# Designing a minibinder for cob(I)yrinic acid a,c-diamide adenosyltransferase

The surface covered on this cyanobacterial enzyme spans a helix, neighbouring strands and several loops, with hydrophobic side chains bordered by polar and positively charged ones. A 64-residue minibinder lies across it, using two helices and their connecting loop.

Target sequence: MVAQLETPGLNSTLSLPYSVEGLLQVFTSSQRSFFTSVMAQALRIAGQGTPVLIVQFLKGGIRQGHERPTQMGQHLDWIRCDLPRCIDSSDLDAAENQALQQLWQHTQKVVNEGKYSLLVLDELSLAVNFGLIPESEVLEFLAHRPPHVDIILTGSQMPTSLLDVADQITEIRRSHQP

Starting binder: MSEEEIDEIAQELFENLVFLPGVPSEIIEKVAAHYLDSEGYSEEEIEEIMKALREKAEEYKRRQ

A model of the two together, with the target as the first chain:
């Protein structure tokens, strides 16, 4: 009769805290717009004391970047790209591309440092579609983020690779009055 | 920008934002204005929409 055996290395691994992966949600539509329902969800969660970050990768127009996040009360930070305009194509000059790359690197850094429990990443999908941020870097970031970090990806024309890894997908359709 | 367009945008913001538990009205207004700026509205357009939003919130309070 074979007795059940436990190896010392396996027991050491099994004694580690159980990690629960955070939820990856996608909110998308045909319209290029930041959805008020997603913003309301972020603000509600921040109002409960959860640290939340909103990042808008392609929405410049104010002199604000990752060095001066806009604080919306105690628990919601909002960062936009440090550009004089919103980006609407793959045609960026070197300074524009540098600002976008710095925002992308900053986002990954603050998430990996454990500063936020929920991230809303607006228009990262379009940045991938425009070829401005490598798709593989986004997928690696999502796969290797710290446990318990929830992510909402929002934006139009969501790449199929991001849809394939999402836990939940919501397509927002707006009725237009004639 | 037409009055109808202003009202539609203000109504959407009102329905989604104005009564979030635990969020002060000052923060709701700051968030709404920042959102509108990110959507490309001018300062003048934002002022018009925010005025309409405040009017909707005040009207709702009077009905309570």
């Amino acid at each position: 009769m074979v007795a059940q055996l436990e190896t010392p290395g396996l027991n050491s691994t099994l004694s580690l805290p159980y990690s629960v992966e955070g939820l990856l949600q996608v909110f998308t539509s045909s319209q290029r717009s930041f959805f008020t329902s997603v913003m309301a969800q972020a603000l509600r969660i921040a109002g409960q004391g959860t640290p939340v970050l909103i990042v808008q990768f392609l929405k410049g127009g104010i002199r604000q970047g990752h060095e001066r996040p806009t604080q919306m009360g105690q628990h919601l930070d909002w960062i936009r790209c440090d550009l004089p305009r919103c980006i609407d194509s793959s045609d960026l000059d070197a300074a524009e591309n540098q600002a976008l790359q710095q925002l992308w690197q900053h986002t990954q850094k603050v998430v990996n440092e454990g500063k936020y429990s929920l991230l809303v990443l607006d228009e990262l999908s379009l940045a991938v579609n425009f070829g401005l941020i490598p798709e593989s870097e986004v997928l690696e970031f999502l796969a290797h983020r710290p446990p318990h970090v929830d992510i909402i990806l929002t934006g139009s024309q969501m790449p199929t690779s991001l849809l394939d890894v999402a836990d939940q997908i919501t397509e927002i359709r707006r009725s237009h009055q004639p | 920008m037409s009055e109808e367009e202003i009202d539609e945008i203000a109504q959407e913001l009102f329905e989604n934002l104005v009564f979030l538990p635990g969020v002060p009205s000052e923060i709701i207004e700051k968030v709404a204005a920042h959102y509108l700026d990110s959507e490309g509205y001018s300062e003048e357009e934002i002022e018009e929409i925010m005025k309409a939003l405040r009017e909707k919130a005040e009207e709702y309070k009077r009905r309570q």

All structures and binding changes here are computed, and none is confirmed by measurement. Each step mutates the binder and compares it with the reference, the best design so far. Mutations are carried forward only when a variant becomes the new reference.

## The hydrophobic patch around target Met39 and Leu43

Step 1. What do Leu13Lys, Ile27Leu and Asp37Glu do together? Leu13 grazes target Thr36 and Met39, Ile27 rests on target Met72 and Gly73, and Asp37 forms a salt bridge with target Arg80.

Prediction: The variant falls far behind in the prediction, with no reliable pose. A charge beside the hydrophobic patch may be costly, but the mutations cannot be separated.

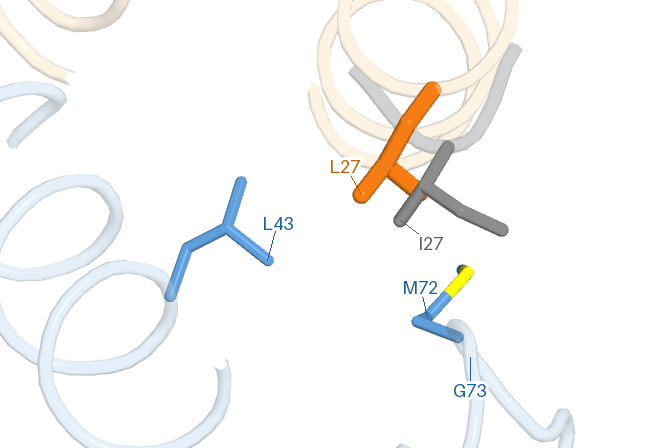
Ile27Leu overlaid on the reference pose near target Leu43, Met72 and Gly73, with the old side chain gray, the new orange and target residues blue. The close-ups each come from a single predicted structure, whose polar contacts are dashed; the text follows the consensus of the predictions, so the two can differ.

Step 2. How does the binder respond to Glu8Ser, Lys30Leu and Tyr35Met? Glu8 has no steady partner. Lys30 hydrogen-bonds to the target's Gln71 backbone and touches its Met72. Tyr35 bonds to the target's Phe34 backbone and packs against its Phe34, Thr36 and Met39.

Prediction: Predicted binding is reduced. Met35 keeps the packing and adds target Trp78, but Leu30 hardly reaches the target. Both backbone bonds disappear, as does Asn16's bond to target Thr36, which may explain the loss.

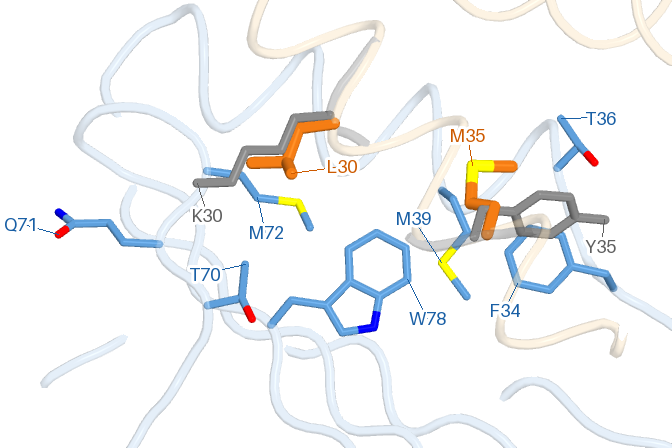
Tyr35Met and Lys30Leu with target Phe34, Met39, Gln71 and Met72.

Step 3. What follows from Glu12Asp with Tyr35Leu? Glu12 hydrogen-bonds to target Thr36 and pairs with target Arg174, while Tyr35 bonds to the target's Phe34 backbone.

Prediction: Predicted binding is essentially unchanged, so the reference stays. Asp12 keeps the Thr36 bond without the salt bridge. Leu35 loses the backbone bond but keeps the packing and gains target Trp78, suggesting that hydrophobic contact matters more here than the hydroxyl.

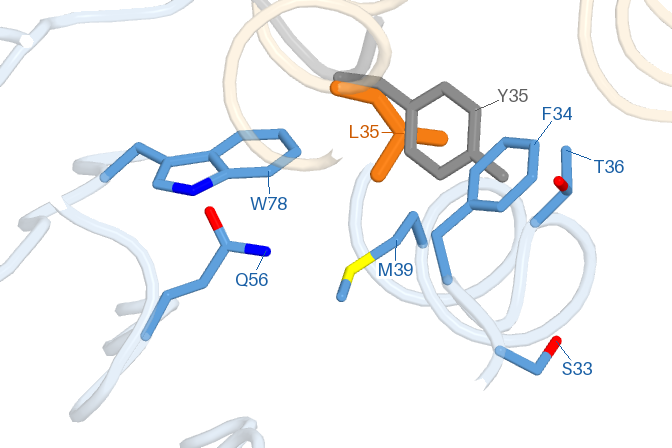
Tyr35Leu with target Phe34, Thr36, Met39 and Trp78.

Step 4. What happens with Leu17Tyr and Asp37Glu? Leu17 sits against target Met39 and Ala40, and Asp37 pairs with target Arg80.

Prediction: The variant underperforms badly in silico and finds no dependable placement. Tyrosine may be too bulky against the target helix, though the longer acid could contribute.

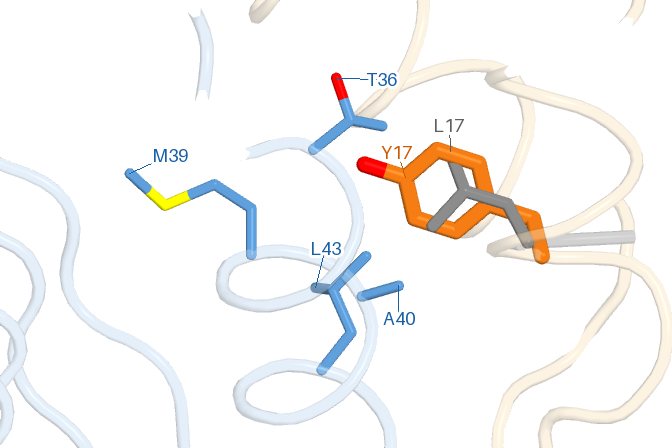
Leu17Tyr with target Thr36, Met39, Ala40 and Leu43.

Step 5. How do Glu4Asn and Val23Arg fare? Glu4 makes no lasting contact, while Val23, in the connecting loop, leans on target Leu43.

Prediction: Predicted binding is sharply reduced, and the pose becomes uncertain. Arginine is the likelier cause, since it brings a long, charged side chain to a hydrophobic contact.

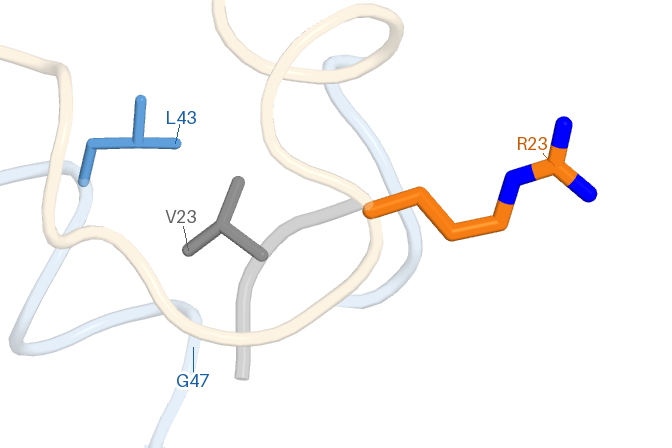
Val23Arg overlaid on the reference pose near target Leu43 and Gly47.

## The strands carrying target Met72, Trp78 and Arg80

Step 6. What comes of Val23Met, Lys30Ser and His34Gln? Val23 touches target Leu43, Lys30 bonds to the target's Gln71 backbone, and His34 lies against target Thr70, Met72, Trp78 and Arg80.

Prediction: This design comes out far behind in the prediction. Met23 still meets Leu43, but Ser30 loses the backbone bond and Gln34 loses Thr70 and Arg80. A weaker hold on the strands is a plausible cause.

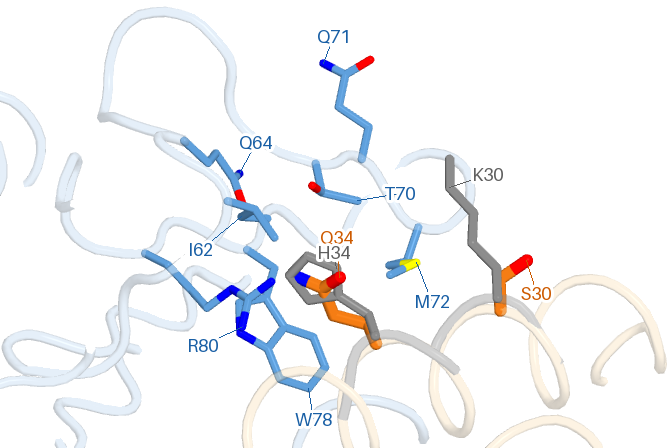
His34Gln and Lys30Ser with target Thr70, Gln71, Met72, Trp78 and Arg80.

Step 7. What is the effect of Glu12Ile with Asp37Tyr? The original acids pair with target Arg174 and Arg80, respectively, and Glu12 also bonds to target Thr36.

Prediction: Predicted binding is greatly reduced, with no trustworthy pose. Neither replacement can form a salt bridge, and exchanging both acids for bulky neutral groups may be too much.

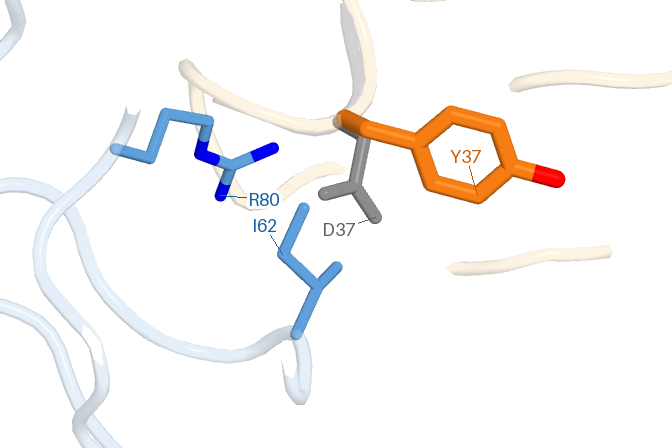
Asp37Tyr overlaid on the reference pose near target Ile62 and Arg80.

Step 8. How do Ile27Leu, Val31Phe and His34Met combine? Ile27 touches target Met72 and Gly73, Val31 touches target Met39, Leu43 and Met72, and His34 spans target Thr70, Met72, Trp78 and Arg80.

Prediction: The combination underperforms heavily in silico. Phe31 adds target Ala40 and Trp78, but Leu27 only brushes its partners and Met34 loses Arg80. Binder residues Glu12 and Asn16 also lose their bonds to target Thr36, so these neighbouring changes may together shift the binder.

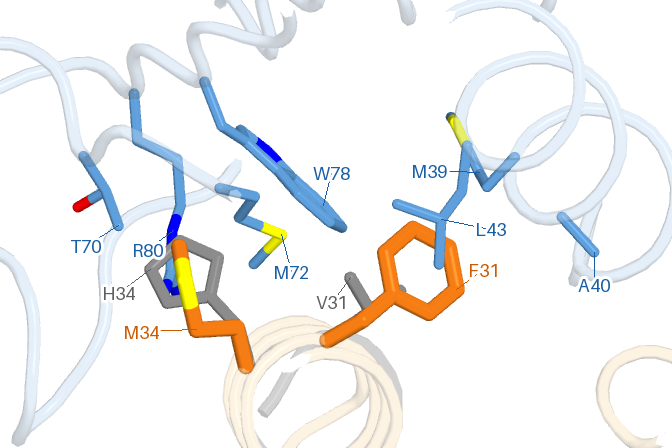
Val31Phe and His34Met with target Met39, Leu43, Met72, Trp78 and Arg80.

Step 9. What results from Tyr35Gln and Asp37Glu? Tyr35 covers target Phe34, Thr36 and Met39, and Asp37 pairs with target Arg80.

Prediction: The variant lands far behind in the prediction and lacks a credible pose. Since leucine is tolerated at position 35, polar glutamine may suit this hydrophobic site poorly, though Asp37Glu again clouds the reading.

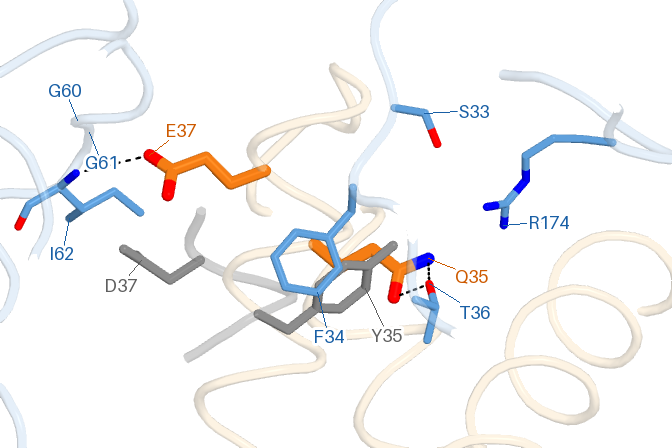
Tyr35Gln and Asp37Glu with target Phe34, Thr36, Ile62 and Arg174.

## The polar borders at target Thr36 and the arginines

Step 10. Where do Glu12Leu, Asn16Glu and Asp37Ser lead? Glu12 and Asn16 both hydrogen-bond to target Thr36, while Glu12 and Asp37 pair with target Arg174 and Arg80.

Prediction: Predicted binding is about the same, and the reference stands. Leu12 packs on target Phe34 and Arg174, Glu16 bonds to target Thr36 and the target's Ser37 backbone, and the binder's Ser37 hydrogen-bonds to Arg80. These contacts apparently offset the lost salt bridges.

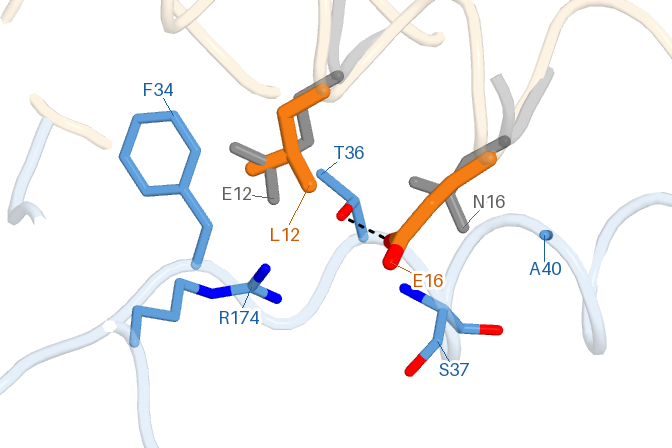
Asn16Glu and Glu12Leu with target Phe34, Thr36, Ser37 and Arg174.

Step 11. What do Lys30Arg and His34Gln change? Lys30 engages target Gln71 and Met72, and His34 contacts target Thr70, Met72, Trp78 and Arg80.

Prediction: The pair underperforms in silico. Arg30 preserves lysine's contacts, whereas Gln34 again loses Thr70 and Arg80, pointing to histidine's flat ring as the better fit. Glu12's salt bridge to target Arg174 also disappears.

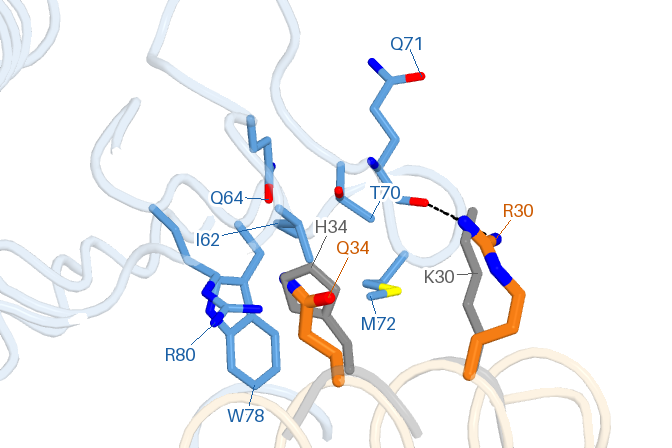
His34Gln and Lys30Arg with target Thr70, Gln71, Trp78 and Arg80.

Step 12. How do Glu4Lys, Asn16Gly and Leu20Lys play out? Glu4 has no steady partner, Asn16 bonds to target Thr36, and Leu20 rests on target Leu43 and Arg44.

Prediction: Predicted binding is reduced. Gly16 merely grazes target Ala40, and Lys20 trades its packing for a positive charge near Arg44. Repulsion, the missing bond and glycine's tendency to loosen helices could all contribute.

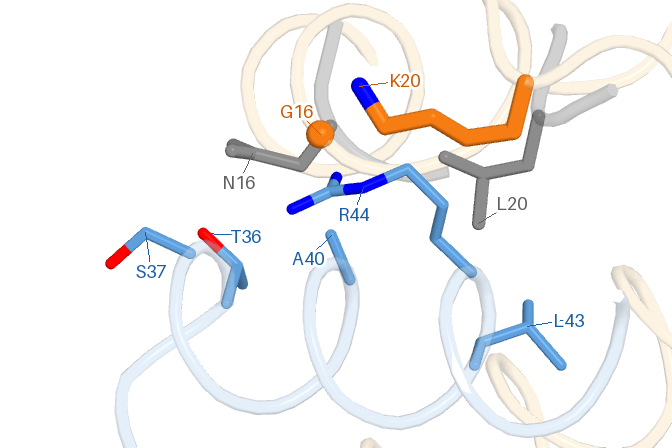
Asn16Gly and Leu20Lys with target Thr36, Ala40, Leu43 and Arg44.

Step 13. What about Glu12Asp with His34Met? Glu12 engages target Thr36 and Arg174, and His34 lies across target Thr70, Met72, Trp78 and Arg80.

Prediction: This variant comes out behind in the prediction. Asp12 retains only the Thr36 contact. Met34 loses Thr70, although its backbone bonds to Arg80. Because Glu12Asp is tolerated in step 3, losing histidine is the likelier cause.

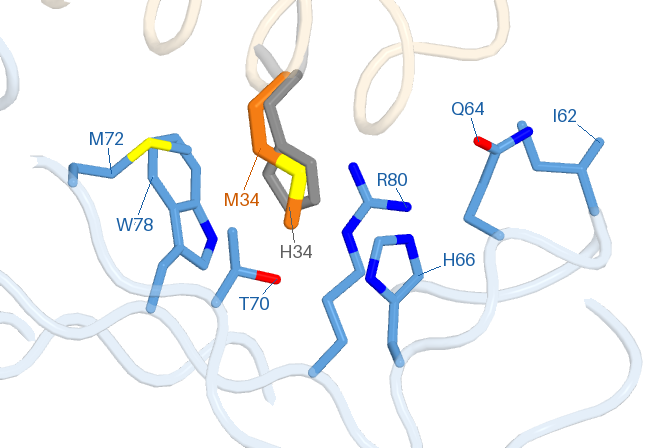
His34Met with target Thr70, Met72, Trp78 and Arg80.

## From target Leu43 to the Phe34 loop

Step 14. What do Glu12Asp, Val23Ile and Ile27Leu produce? Glu12 engages target Thr36 and Arg174, Val23 touches target Leu43, and Ile27 touches target Met72 and Gly73.

Prediction: Predicted binding is improved, and this becomes the reference. Asp12 keeps the Thr36 bond, Ile23 stays on Leu43, and Leu27 adds Leu43 to its partners. Fuller hydrophobic packing may be responsible, though no mutation is isolated. Ile27Leu's presence in steps 1 and 8 shows how much context can matter.

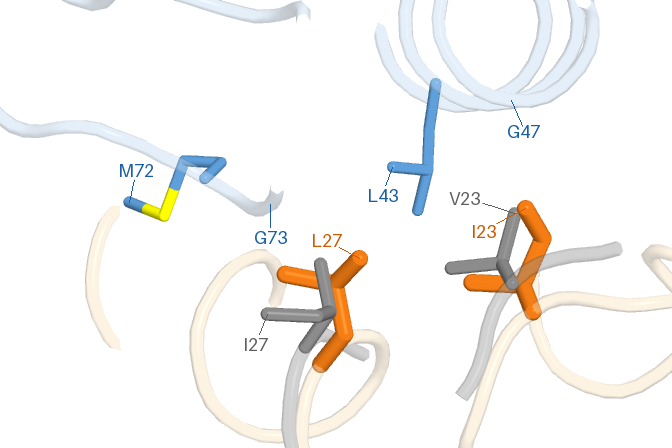
Ile27Leu and Val23Ile with target Leu43, Gly47, Met72 and Gly73.

Step 15. How does the reference take His34Gln and Ser38Arg? His34 lies on the target's strands, while Ser38 hydrogen-bonds to target Gln56 and touches target Arg80.

Prediction: It underperforms severely in silico, leaving the pose unresolved. Besides the loss of histidine, arginine probably crowds a small site flanked by the target's positive Lys59 and Arg80.

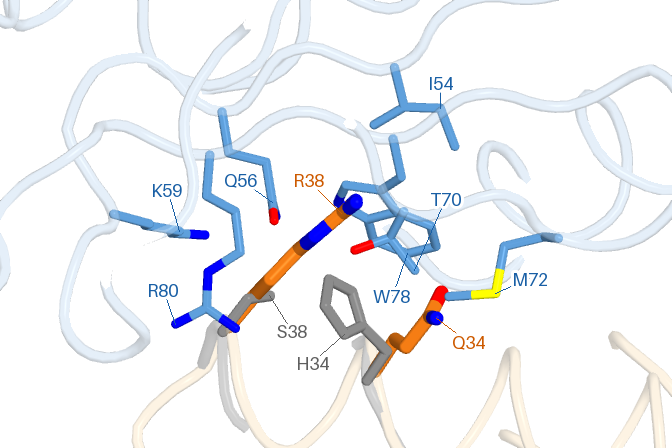
Ser38Arg and His34Gln overlaid on the reference pose near target Gln56, Lys59, Trp78 and Arg80.

Step 16. What follows from Glu8Gln and Asp37Ala? Glu8 now touches target His176, and Asp37 still pairs with target Arg80.

Prediction: Predicted binding is reduced. Gln8 loses His176, and Ala37 scarcely reaches Arg80. Unlike the serine in step 10, alanine has no side-chain hydrogen bond to offer, which may account for part of the decline.

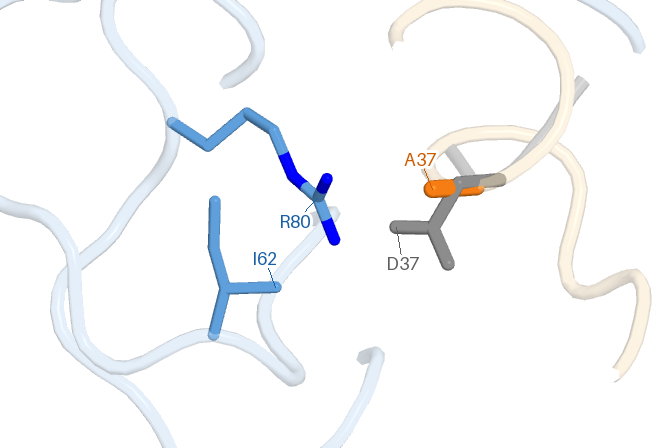
Asp37Ala with target Ile62 and Arg80.

Step 17. What is the effect of Val31Phe, Asp37Glu and Gln64Arg? Val31 contacts target Leu43, Met72 and Trp78, Asp37 pairs with target Arg80, and the binder's Gln64 has no steady partner.

Prediction: Predicted binding is effectively unchanged, so the reference remains. Phe31 adds target Met39 and Ile54, Glu37 keeps the salt bridge, and Arg64 stays free. His34 loses Arg80, perhaps offsetting the added packing. Glu37 is tolerated here, casting suspicion on its earlier companions.

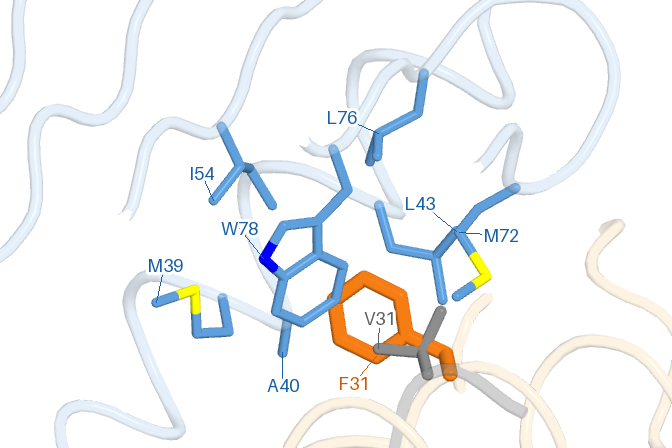
Val31Phe with target Met39, Leu43, Ile54, Met72 and Trp78.

Step 18. How do Val31Phe and Glu39Tyr fare together? Val31 contacts target Leu43, Met72 and Trp78. The binder's Glu39 bonds through its backbone to target Arg32, touches target Phe34 and pairs with target Lys59, but sits near the target's negative Asp122.

Prediction: The variant outperforms the reference in silico and replaces it. Phe31 again reaches target Met39 and Ile54. Tyr39 bonds to the target's Ser33 backbone and packs against its Ser33, Phe34, Lys59 and Pro178, while Asp12 gains a salt bridge to target Arg174. Broader packing and relief of repulsion probably help. Step 17 hints that Tyr39 matters, without isolating it.

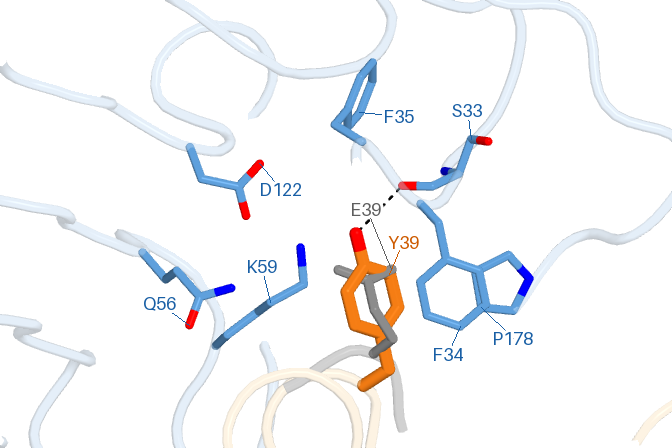
Glu39Tyr with target Ser33, Phe34, Lys59, Asp122 and Pro178.

## What this target wants from a binder

The best design carries Glu12Asp, Val23Ile, Ile27Leu, Val31Phe and Glu39Tyr. It comes out far ahead of the start in the prediction, with a confidently modelled interface.

Final binder: MSEEEIDEIAQDLFENLVFLPGIPSELIEKFAAHYLDSYGYSEEEIEEIMKALREKAEEYKRRQ

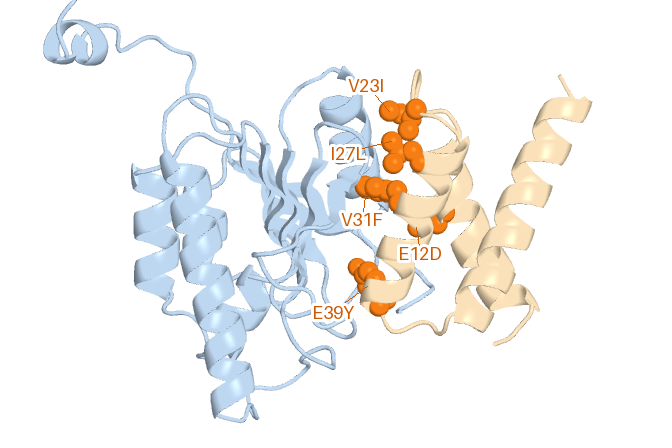
The final complex, with the target pale blue, the binder pale orange and side chains that differ from the start as orange spheres.

The predictions favor a hydrophobic centre: binder Leu17, Leu20, Ile23 and Leu27 over target Ala40, Leu43 and Met72, with Phe31 reaching target Ile54 and Trp78. Binder position 35 suits tyrosine or leucine, and tyrosine at 39 suits the target's Phe34 loop.

Around that centre, they favor binder His34 on the strands, Lys30 bonding to the target's Gln71 backbone, and a small Ser38 beside target Gln56. Binder position 37 appears to need an acid or small hydrogen-bonding group for target Arg80, and position 12 or 16 a polar partner for target Thr36.

The predictions disfavor variants with positive charges at binder positions 13, 20, 23 or 38, tyrosine at 17 or 37, glutamine at 35, or a replacement for His34. Each of these comes from combined mutations, so the blame is inferred.